An arginine on a strand of the target, a CGGC domain-containing protein from Eubacteriales, lay among a tyrosine, a phenylalanine and a proline of the starting antibody Fv. From there the site ran through a glycine-containing loop onto neighbouring helices.

Target sequence: MDAVAILSCRKAAETCGGVDCLGFFHRRERSFSGRGDREMRLAAFATCNGCECDPASDEAFQKKLDKLSGAGVEEVHVAACVTGEKRACPRKEAILTALSARGLRVCLLEERA

Starting Fv: VH: QVQLQESGPGLVKPSETLSLTCTVSGFDVSDYELHWVRQAPGKGLEWLGVIILGEITIYNTPFTSRLTISVDTSKNQFSLKLSSVTAADTAVYYCARFDPTYLGHWGQGTLVTVSS VL: EIVLTQSPDFQSVTPKEKVTITCRASQSRGSYLHWYQQKPDQSPKLLIKHASTLMSGIPSRFSGSGSGTDFTLTINSLEAEDAATYYCQQHKKLPWTFGQGTKLEIK

This is the structural model for those sequences.
């Protein structure tokens, strides 16, 4: 059983509650599709630590990544509120770099245009 | 089935640019983190750099001024260019796909010799 | 840059003996360390991920232990096919770095 996580934007999560992202997981849509008979469990729904935080050096964010790894998470599905064109997250590249650096595979939840 | 294969000239003259292509099948180059690693003859493995989701490149410090990693999504390939080569750049060059949390699929490797 | 120092660089070993290879990191890596095996003229093969997790299809005579700065790869009863070079690799921070390698030969 594959352990996956969702990472969303902190500001967006204050209003959206993760409804669409969780829905994609439950319905095996977007980056959760195409997995054949492999079972997945959602081990975490996490947020960034805000625009003032440098993900590469912020201790709290790095501890969050350690908790994901400790829970067996190997893939992080990054929500459109982080990566999408409609929501220009100033930390997009830094967040993706920090995930990759820790050996977490980055998957994008947004559909490609 | 996931496959990666390096291609390019086996001999490059000093001061010129070493150029290699990794042709992949079984996945889309823009969906994965893709790495280059090299190994000088009789020596250990040296990580060169990564391209993350076809967008973000990170290079090992000694190579930041000479190395370019890029993707060609239409050909499902990614490439390495290393400028101003010397004999010290003689190595087997591997392309590899990141499979969490490790490099799980590697090409066969291609020897590039830098010699007059 | 994170430096990984392996010991020994080279070891000639008798079949069925226990072999221990160490990897020391210049800074704590937690459990963010992999072990690869590379046989001559082949690409590297992952043996152990995340310090101690044995990969599927790898014989149970291989095991990994350690955390922080000190890591160990153990081959409990060496077989002739285990003649290879072994590399540790840290994956806590980019740039990823490898140890210098430990070459095992059968003798």
């Amino acid at each position: 059983m594959d352990a996956v996580a969702i990472l969303s934007c902190r500001k967006a999560a204050e209003t959206c509650g993760g409804v669409d992202c969780l829905g994609f997981f439950h319905r095996r849509e977007r980056s959760f599709s195409g997995r054949g008979d492999r079972e997945m469990r959602l081990a975490a729904f996490a947020t960034c630590n805000g625009c003032e935080c440098d993900p590469a050096s912020d201790e709290a964010f790095q501890k969050k990544l350690d908790k994901l790894s400790g829970a067996g998470v190997e893939e992080v599905h990054v929500a459109a509120c982080v990566t999408g064109e409609k929501r220009a997250c100033p930390r997009k590249e830094a967040i993706l770099t920090a995930l990759s650096a820790r050996g977490l595979r980055v998957c994008l939840l947004e559909e490609r245009a | 089935q996931v496959q990666l294969q390096e291609s390019g000239p086996g001999l490059v003259k000093p001061s010129e640019t070493l150029s290699l292509t990794c042709t992949v099948s079984g996945f889309d180059v823009s969906d994965y983190e893709l790495h280059w690693v090299r190994q000088a003859p009789g020596k250990g493995l040296e990580w060169l750099g990564v391209i993350i989701l076809g967008e973000i490149t990170i290079y090992n410090t000694p190579f930041t001024s000479r190395l370019t990693i890029s993707v060609d999504t239409s050909k499902n390939q990614f490439s390495l260019k290393l400028s101003s080569v010397t004999a010290a750049d003689t190595a087997v060059y591997y392309c590899a796909r990141f499979d969490p949390t490790y490099l799980g699929h590697w090409g066969q490797g291609t020897l590039v010799t830098v010699s007059s | 840059e994170i430096v990984l120092t392996q010991s020994p660089d080279f070891q000639s070993v008798t079949p069925k003996e226990k072999v221990t290879i160490t990897c020391r990191a210049s800074q704590s890596r937690g459990s963010y360390l992999h072990w690869y095996q590379q046989k001559p003229d082949q690409s590297p093969k992952l043996l152990i991920k995340h310090a101690s997790t044995l990969m599927s299809g790898i014989p149970s005579r291989f095991s990994g232990s350690g955390s922080g700065t000190d890591f160990t790869l153990t081959i409990n009863s060496l077989e002739a096919e285990d003649a290879a070079t072994y590399y540790c690799q840290q994956h806590k921070k980019l740039p990823w770095t490898f140890g210098q390698g430990t070459k095992l030969e059968i003798k």

All complexes were modelled, and the binding outcomes drawn from them were predictions rather than measurements. Antibody residues are marked heavy or light and numbered sequentially along each chain; unmarked residues belong to the target. Each variant was built on and compared with the best design so far, called the reference.

## Variant 1

Mutating heavy Phe98 to Leu in CDR-H3 gave a large predicted gain and set a new reference. The phenylalanine had rested against target Gly103, Leu104 and Arg105, and the leucine kept Gly103 and Arg105. Heavy Thr101 gained a main-chain hydrogen bond with Gly103, and light His91 bonded to the backbone of Arg102. The smaller side chain probably let the antibody settle closer to this loop.

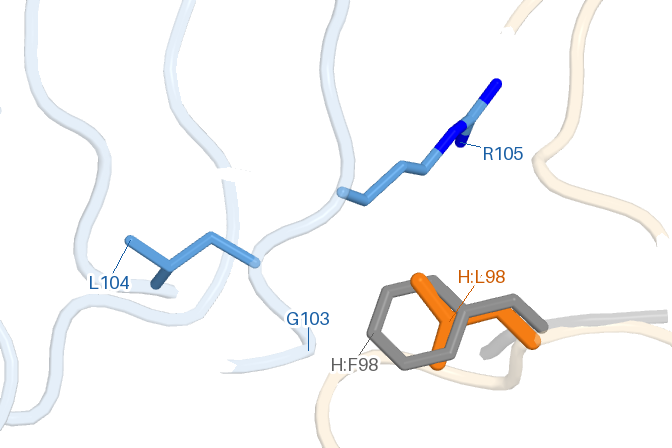
Heavy Phe98 to Leu is shown beside Gly103, Leu104 and Arg105, with the old side chain gray, the new one orange and target residues blue. The close-ups each come from a single predicted structure, whose polar contacts are dashed; the description keeps to bonds found in a majority of the models.

## Variant 2

Heavy Pro100 to Arg, also in CDR-H3, ranked better and was carried forward. The proline had touched target Glu74 and Arg105. The arginine lay against Glu74 and formed a salt bridge with Asp2, while heavy Thr101 came to rest on Gly103. A polar side chain apparently suited this acidic patch, despite the like charge of nearby Arg38.

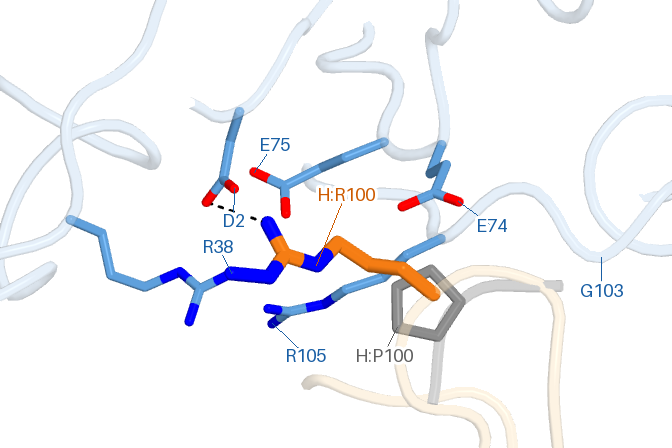
Heavy Pro100 to Arg is shown with target Asp2, Arg38, Glu74 and Arg105.

## Variant 3

With heavy Tyr32 to Asp in CDR-H1 and heavy Ile58 to Leu in CDR-H2, predicted affinity fell sharply, and neither was kept. A salt bridge to target Arg105 replaced the tyrosine's packing and hydrogen bond, while the leucine only grazed Thr97. Heavy Glu33 and heavy Leu53 lost contacts with Val106, and heavy Arg97 came near the like-charged Arg105. The new ion pair may have been a poor substitute for the ring, although this variant did not separate the mutations.

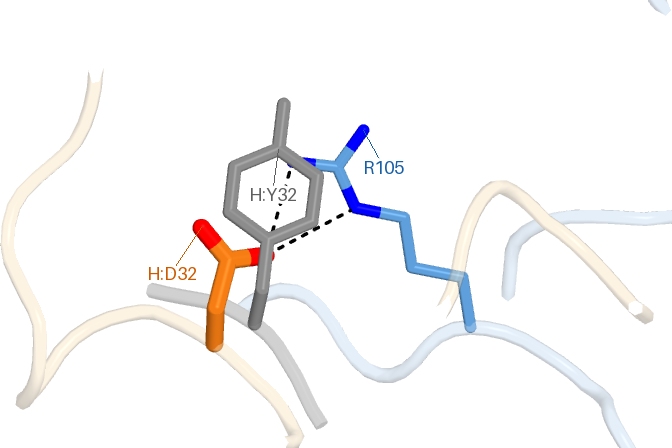
Heavy Tyr32 to Asp is shown with target Arg105.

## Variant 4

Heavy Asp31 to Glu in CDR-H1 left predicted affinity about the same, and the reference stood. The aspartate had formed a salt bridge with target Arg112 and a backbone hydrogen bond to Arg105, whereas the longer glutamate hardly reached either. Those contacts seemed to contribute little.

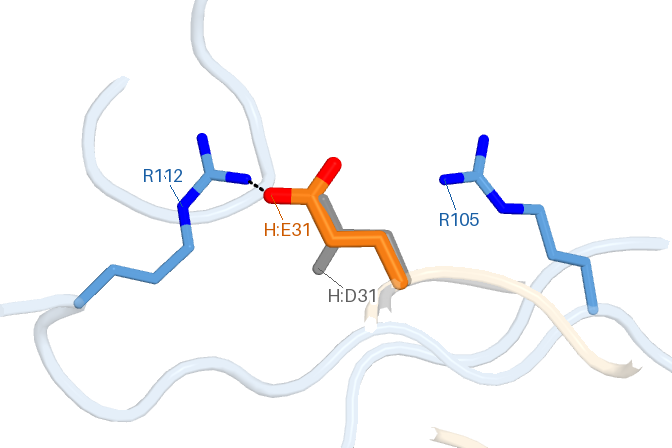
Heavy Asp31 to Glu is shown with target Arg105 and Arg112.

## Variant 5

Heavy Arg100 to Phe ranked far worse and was discarded. The ring lay against target Asp2, Glu74 and Glu75, and its backbone bonded to that of Arg105, but the Asp2 salt bridge disappeared. So did heavy Leu98's packing on Gly103 and heavy Thr101's hydrogen bond to it. Covering carboxylates with a nonpolar ring was probably costly and may have unseated the neighbouring residues.

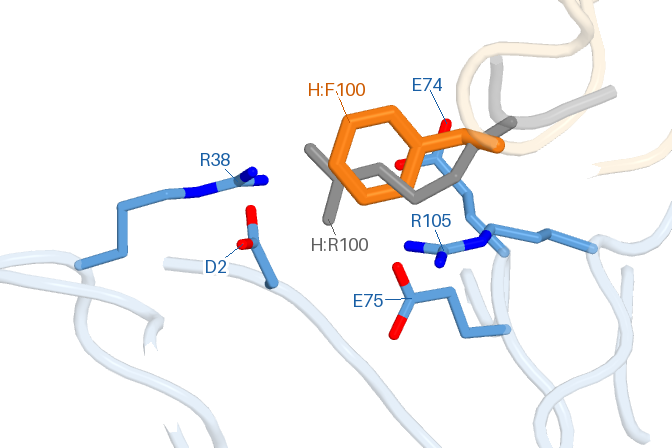
Heavy Arg100 to Phe is shown with target Asp2, Glu74, Glu75 and Arg105.

## Variant 6

Heavy Leu98 to Trp was predicted to be harmful, so leucine stayed. The indole touched target Gly103 and hydrogen-bonded to its backbone, but did not reproduce the leucine's contact with Arg105. The bonds from heavy Thr101 to Gly103 and heavy Tyr32 to Arg105 were lost. Like the original phenylalanine, tryptophan appeared too bulky for a close fit against the loop.

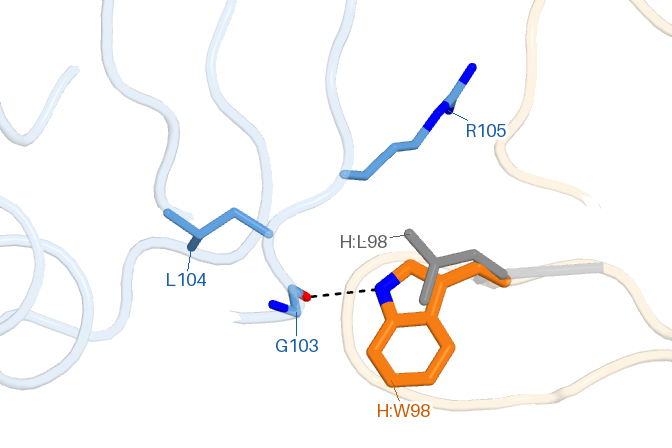
Heavy Leu98 to Trp is shown with target Gly103, Leu104 and Arg105.

## Variant 7

When heavy Glu33 to Asp in CDR-H1 was paired with light Leu94 to Phe in CDR-L3, predicted affinity rose, and both entered the reference. The shorter acid kept its hydrogen bond to target Ser100 but let go of Val106. Where the leucine had met only Ala101, the phenylalanine spread across Thr97, Ser100 and Ala101. Heavy Ile52 also reached Thr97, while heavy Leu98 left Arg105. Broader coverage of the helix was a plausible cause, but neither mutation was tested alone.

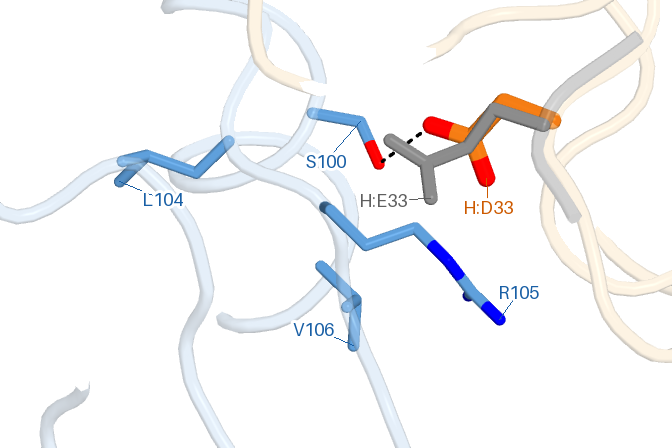
Heavy Glu33 to Asp is shown with target Ser100 and Val106.

## Variant 8

Heavy Thr101 to His in CDR-H3, together with light His91 to Asp in CDR-L3, produced a predicted loss and was not retained. The new histidine preserved the threonine's contacts and added hydrogen bonds to the backbone of target Val73 and Arg102. The aspartate, however, lost light His91's bond to Arg102, and light His50 no longer bonded to Glu74. An acid without a partner near the loop backbone may have outweighed the additions, though either mutation could have been responsible.

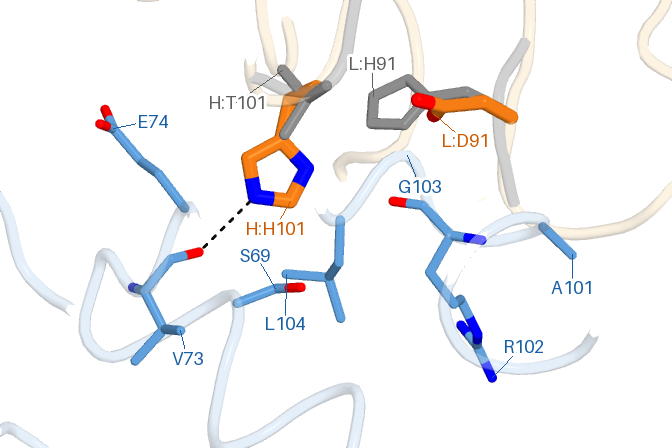
Heavy Thr101 to His and light His91 to Asp are shown with target Val73, Glu74, Arg102 and Gly103.

## Variant 9

Light His91 to Tyr ranked about level with the reference and was not adopted. Packing against target Arg102 replaced the hydrogen bond to its backbone, and light His50 switched its bond from Glu74 to Ser69. The exchanges appeared to balance, suggesting that the bond to Arg102 was replaceable.

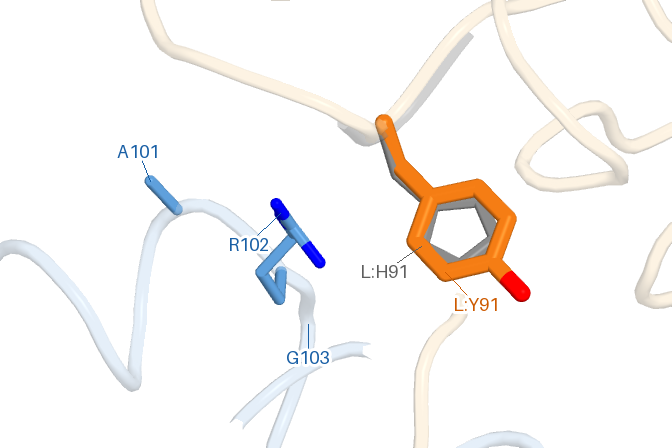
Light His91 to Tyr is shown with target Ala101, Arg102 and Gly103.

## Variant 10

Heavy Tyr32 to Trp was predicted to be harmless but no improvement, and tyrosine remained. Either ring lay against target Arg105, consistent with the way flat aromatic faces accommodate arginine. Heavy Arg100 lost its Asp2 salt bridge and approached Arg35 without evident cost.

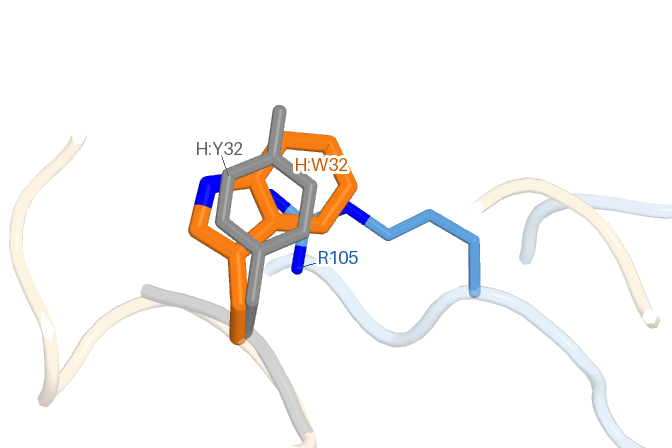
Heavy Tyr32 to Trp is shown with target Arg105.

## Variant 11

Combining heavy Arg100 to Gly with light His91 to Tyr decreased predicted affinity, and the pair was dropped. Glycine gave up the salt bridges that the arginine by then made with target Asp2 and Glu75, along with its packing on Glu74 and Arg105. Heavy Thr101 lost its bond to Gly103, while the tyrosine again leaned on Arg102. Because the tyrosine alone had been neutral, the loss probably came from the glycine, which offered no side chain and may have loosened CDR-H3.

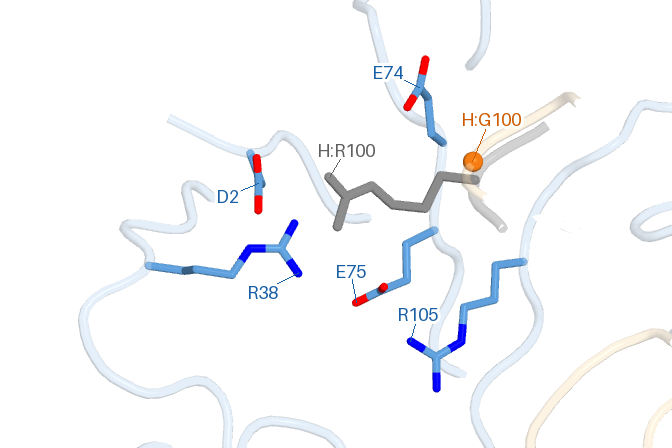
Heavy Arg100 to Gly is shown with target Asp2, Glu74, Glu75 and Arg105.

## Variant 12

Heavy Tyr32 to Phe, made with light Lys92 to Tyr in CDR-L3, brought neither a predicted gain nor a loss, leaving the reference unchanged. The phenylalanine still covered target Arg105, so the hydroxyl seemed dispensable. Light Tyr92 packed against Arg102 as the lysine had and kept the hydrogen bond to it, which came from the antibody backbone and needed no particular side chain.

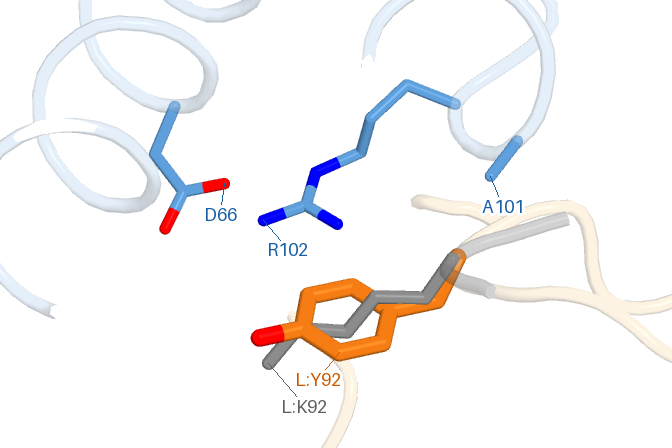
Light Lys92 to Tyr is shown with target Asp66, Ala101 and Arg102.

## Variant 13

Heavy Ile58 to Leu, this time alone, ranked about the same and was not kept. Both isomers touched target Thr97, although light Phe94 lost its contact there. This pointed to heavy Tyr32 to Asp as the likelier cause of the large loss in variant 3, though the reference had since changed.

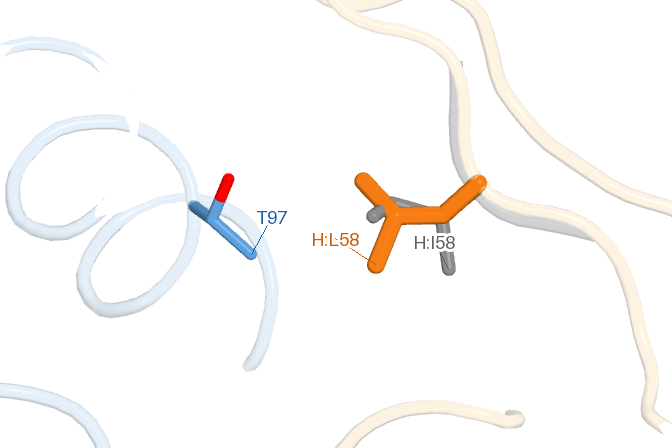
Heavy Ile58 to Leu is shown with target Thr97.

## Variant 14

After mutation of heavy Asp31 to Tyr, predicted affinity held steady, and aspartate was retained. The backbone bond to target Arg105 survived, but this position's salt bridge with Arg112 did not. Arg112 instead paired with heavy Glu55 and bonded to the backbones of heavy Ser30 and heavy Leu53, which may have compensated.

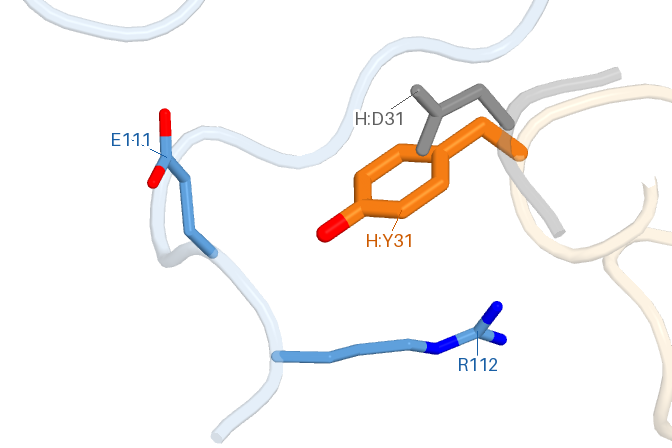
Heavy Asp31 to Tyr is shown with target Glu111 and Arg112.

## Variant 15

Light Arg29 to Ile in CDR-L1 was predicted to be neutral and was not carried forward. Neither side chain made a persistent contact with the target. Light Lys92 came close to the like-charged Arg102, with no apparent penalty.

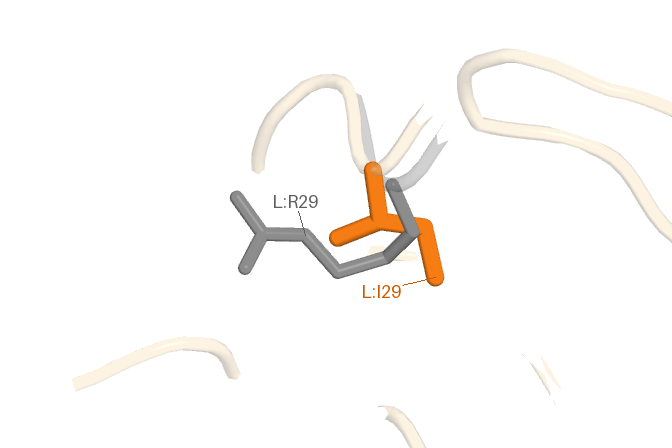
Light Arg29 to Ile is shown with no target residue near enough to be drawn.

## Variant 16

Heavy Arg100 to Asn ranked alongside the reference, which stayed in place. Asparagine lost the salt bridges but still touched target Glu74 and hydrogen-bonded to Glu75, and it put no positive charge near Arg38. Taken with proline, phenylalanine and glycine, this suggested that the acidic patch needed a hydrogen-bonding side chain more than a charge.

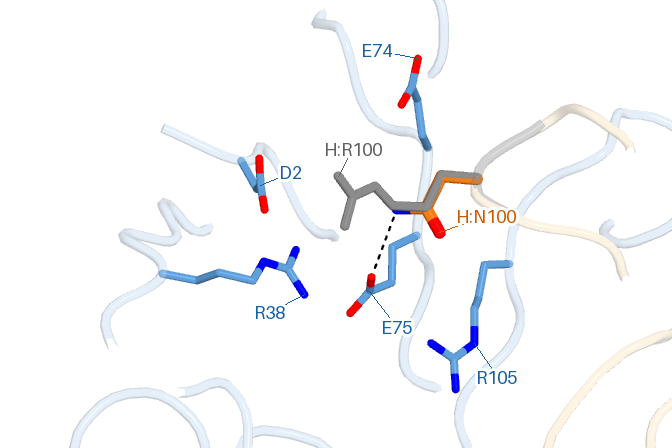
Heavy Arg100 to Asn is shown with target Asp2, Arg38, Glu74 and Glu75.

## Variant 17

Heavy Tyr32 to Phe with heavy Leu98 to Ala caused a large predicted loss, and both were set aside. The phenylalanine remained against target Arg105, but the alanine lost Gly103 and found no other lasting contact. Since the same phenylalanine had been tolerated in variant 12, the alanine was the probable cause, perhaps leaving a gap over the glycine.

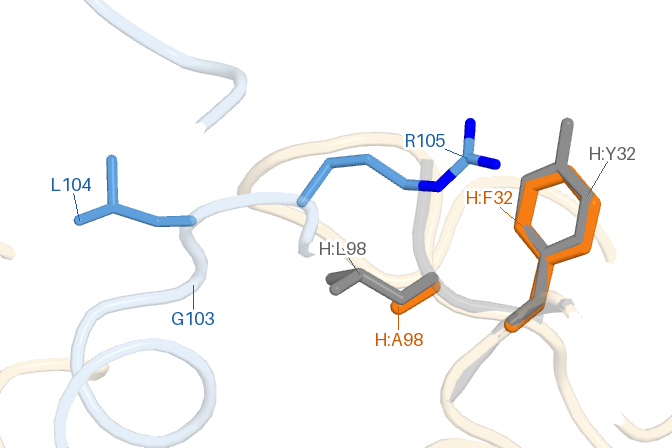
Heavy Tyr32 to Phe and heavy Leu98 to Ala are shown with target Gly103, Leu104 and Arg105.

## The best design and what the predictions favored

Variant 7 was the best design overall and ranked far better than the start. It carried heavy Glu33 to Asp, heavy Phe98 to Leu, heavy Pro100 to Arg and light Leu94 to Phe, and its interface was predicted with confidence.

Final Fv: VH: QVQLQESGPGLVKPSETLSLTCTVSGFDVSDYDLHWVRQAPGKGLEWLGVIILGEITIYNTPFTSRLTISVDTSKNQFSLKLSSVTAADTAVYYCARLDRTYLGHWGQGTLVTVSS VL: EIVLTQSPDFQSVTPKEKVTITCRASQSRGSYLHWYQQKPDQSPKLLIKHASTLMSGIPSRFSGSGSGTDFTLTINSLEAEDAATYYCQQHKKFPWTFGQGTKLEIK

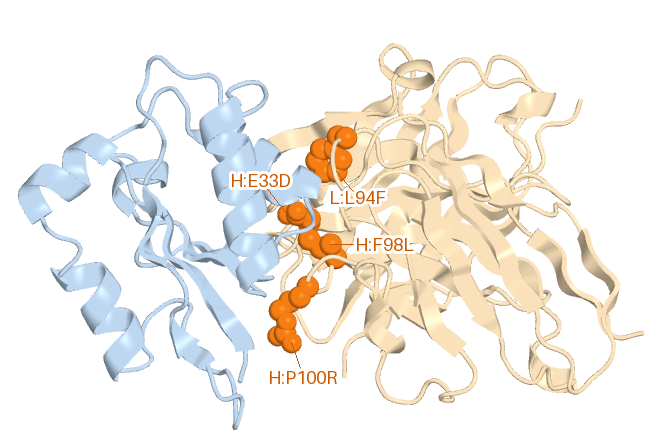
The whole final complex is shown with the target pale blue, the antibody pale orange and side chains that differ from the start as orange spheres.

The predictions favored a close fit around target Gly103, with a medium-sized aliphatic side chain at heavy position 98 and a main-chain hydrogen bond from heavy Thr101. They also favored a hydrogen-bond donor, Arg or Asn, at heavy position 100 facing Glu74 and Glu75, and an aromatic ring at heavy position 32 against Arg105.

Along the helix bearing Thr97 and Ser100, heavy Asp33 and light Phe94 were preferred as a pair, next to the aliphatic residues of CDR-H2. The salt bridges from heavy Glu55 to Lys92 and light Lys49 to Glu74 were present in both the starting and final designs but went untested. Heavy positions 31 and 58 and light positions 29 and 92 tolerated substitution, and light position 91 accepted His or Tyr.

The predictions argued against a bulky aromatic at heavy position 98 and against Pro or Phe at heavy position 100. Paired mutations also suggested avoiding Ala at heavy position 98, Gly at heavy position 100, Asp at heavy position 32, and the combination of heavy His101 with light Asp91.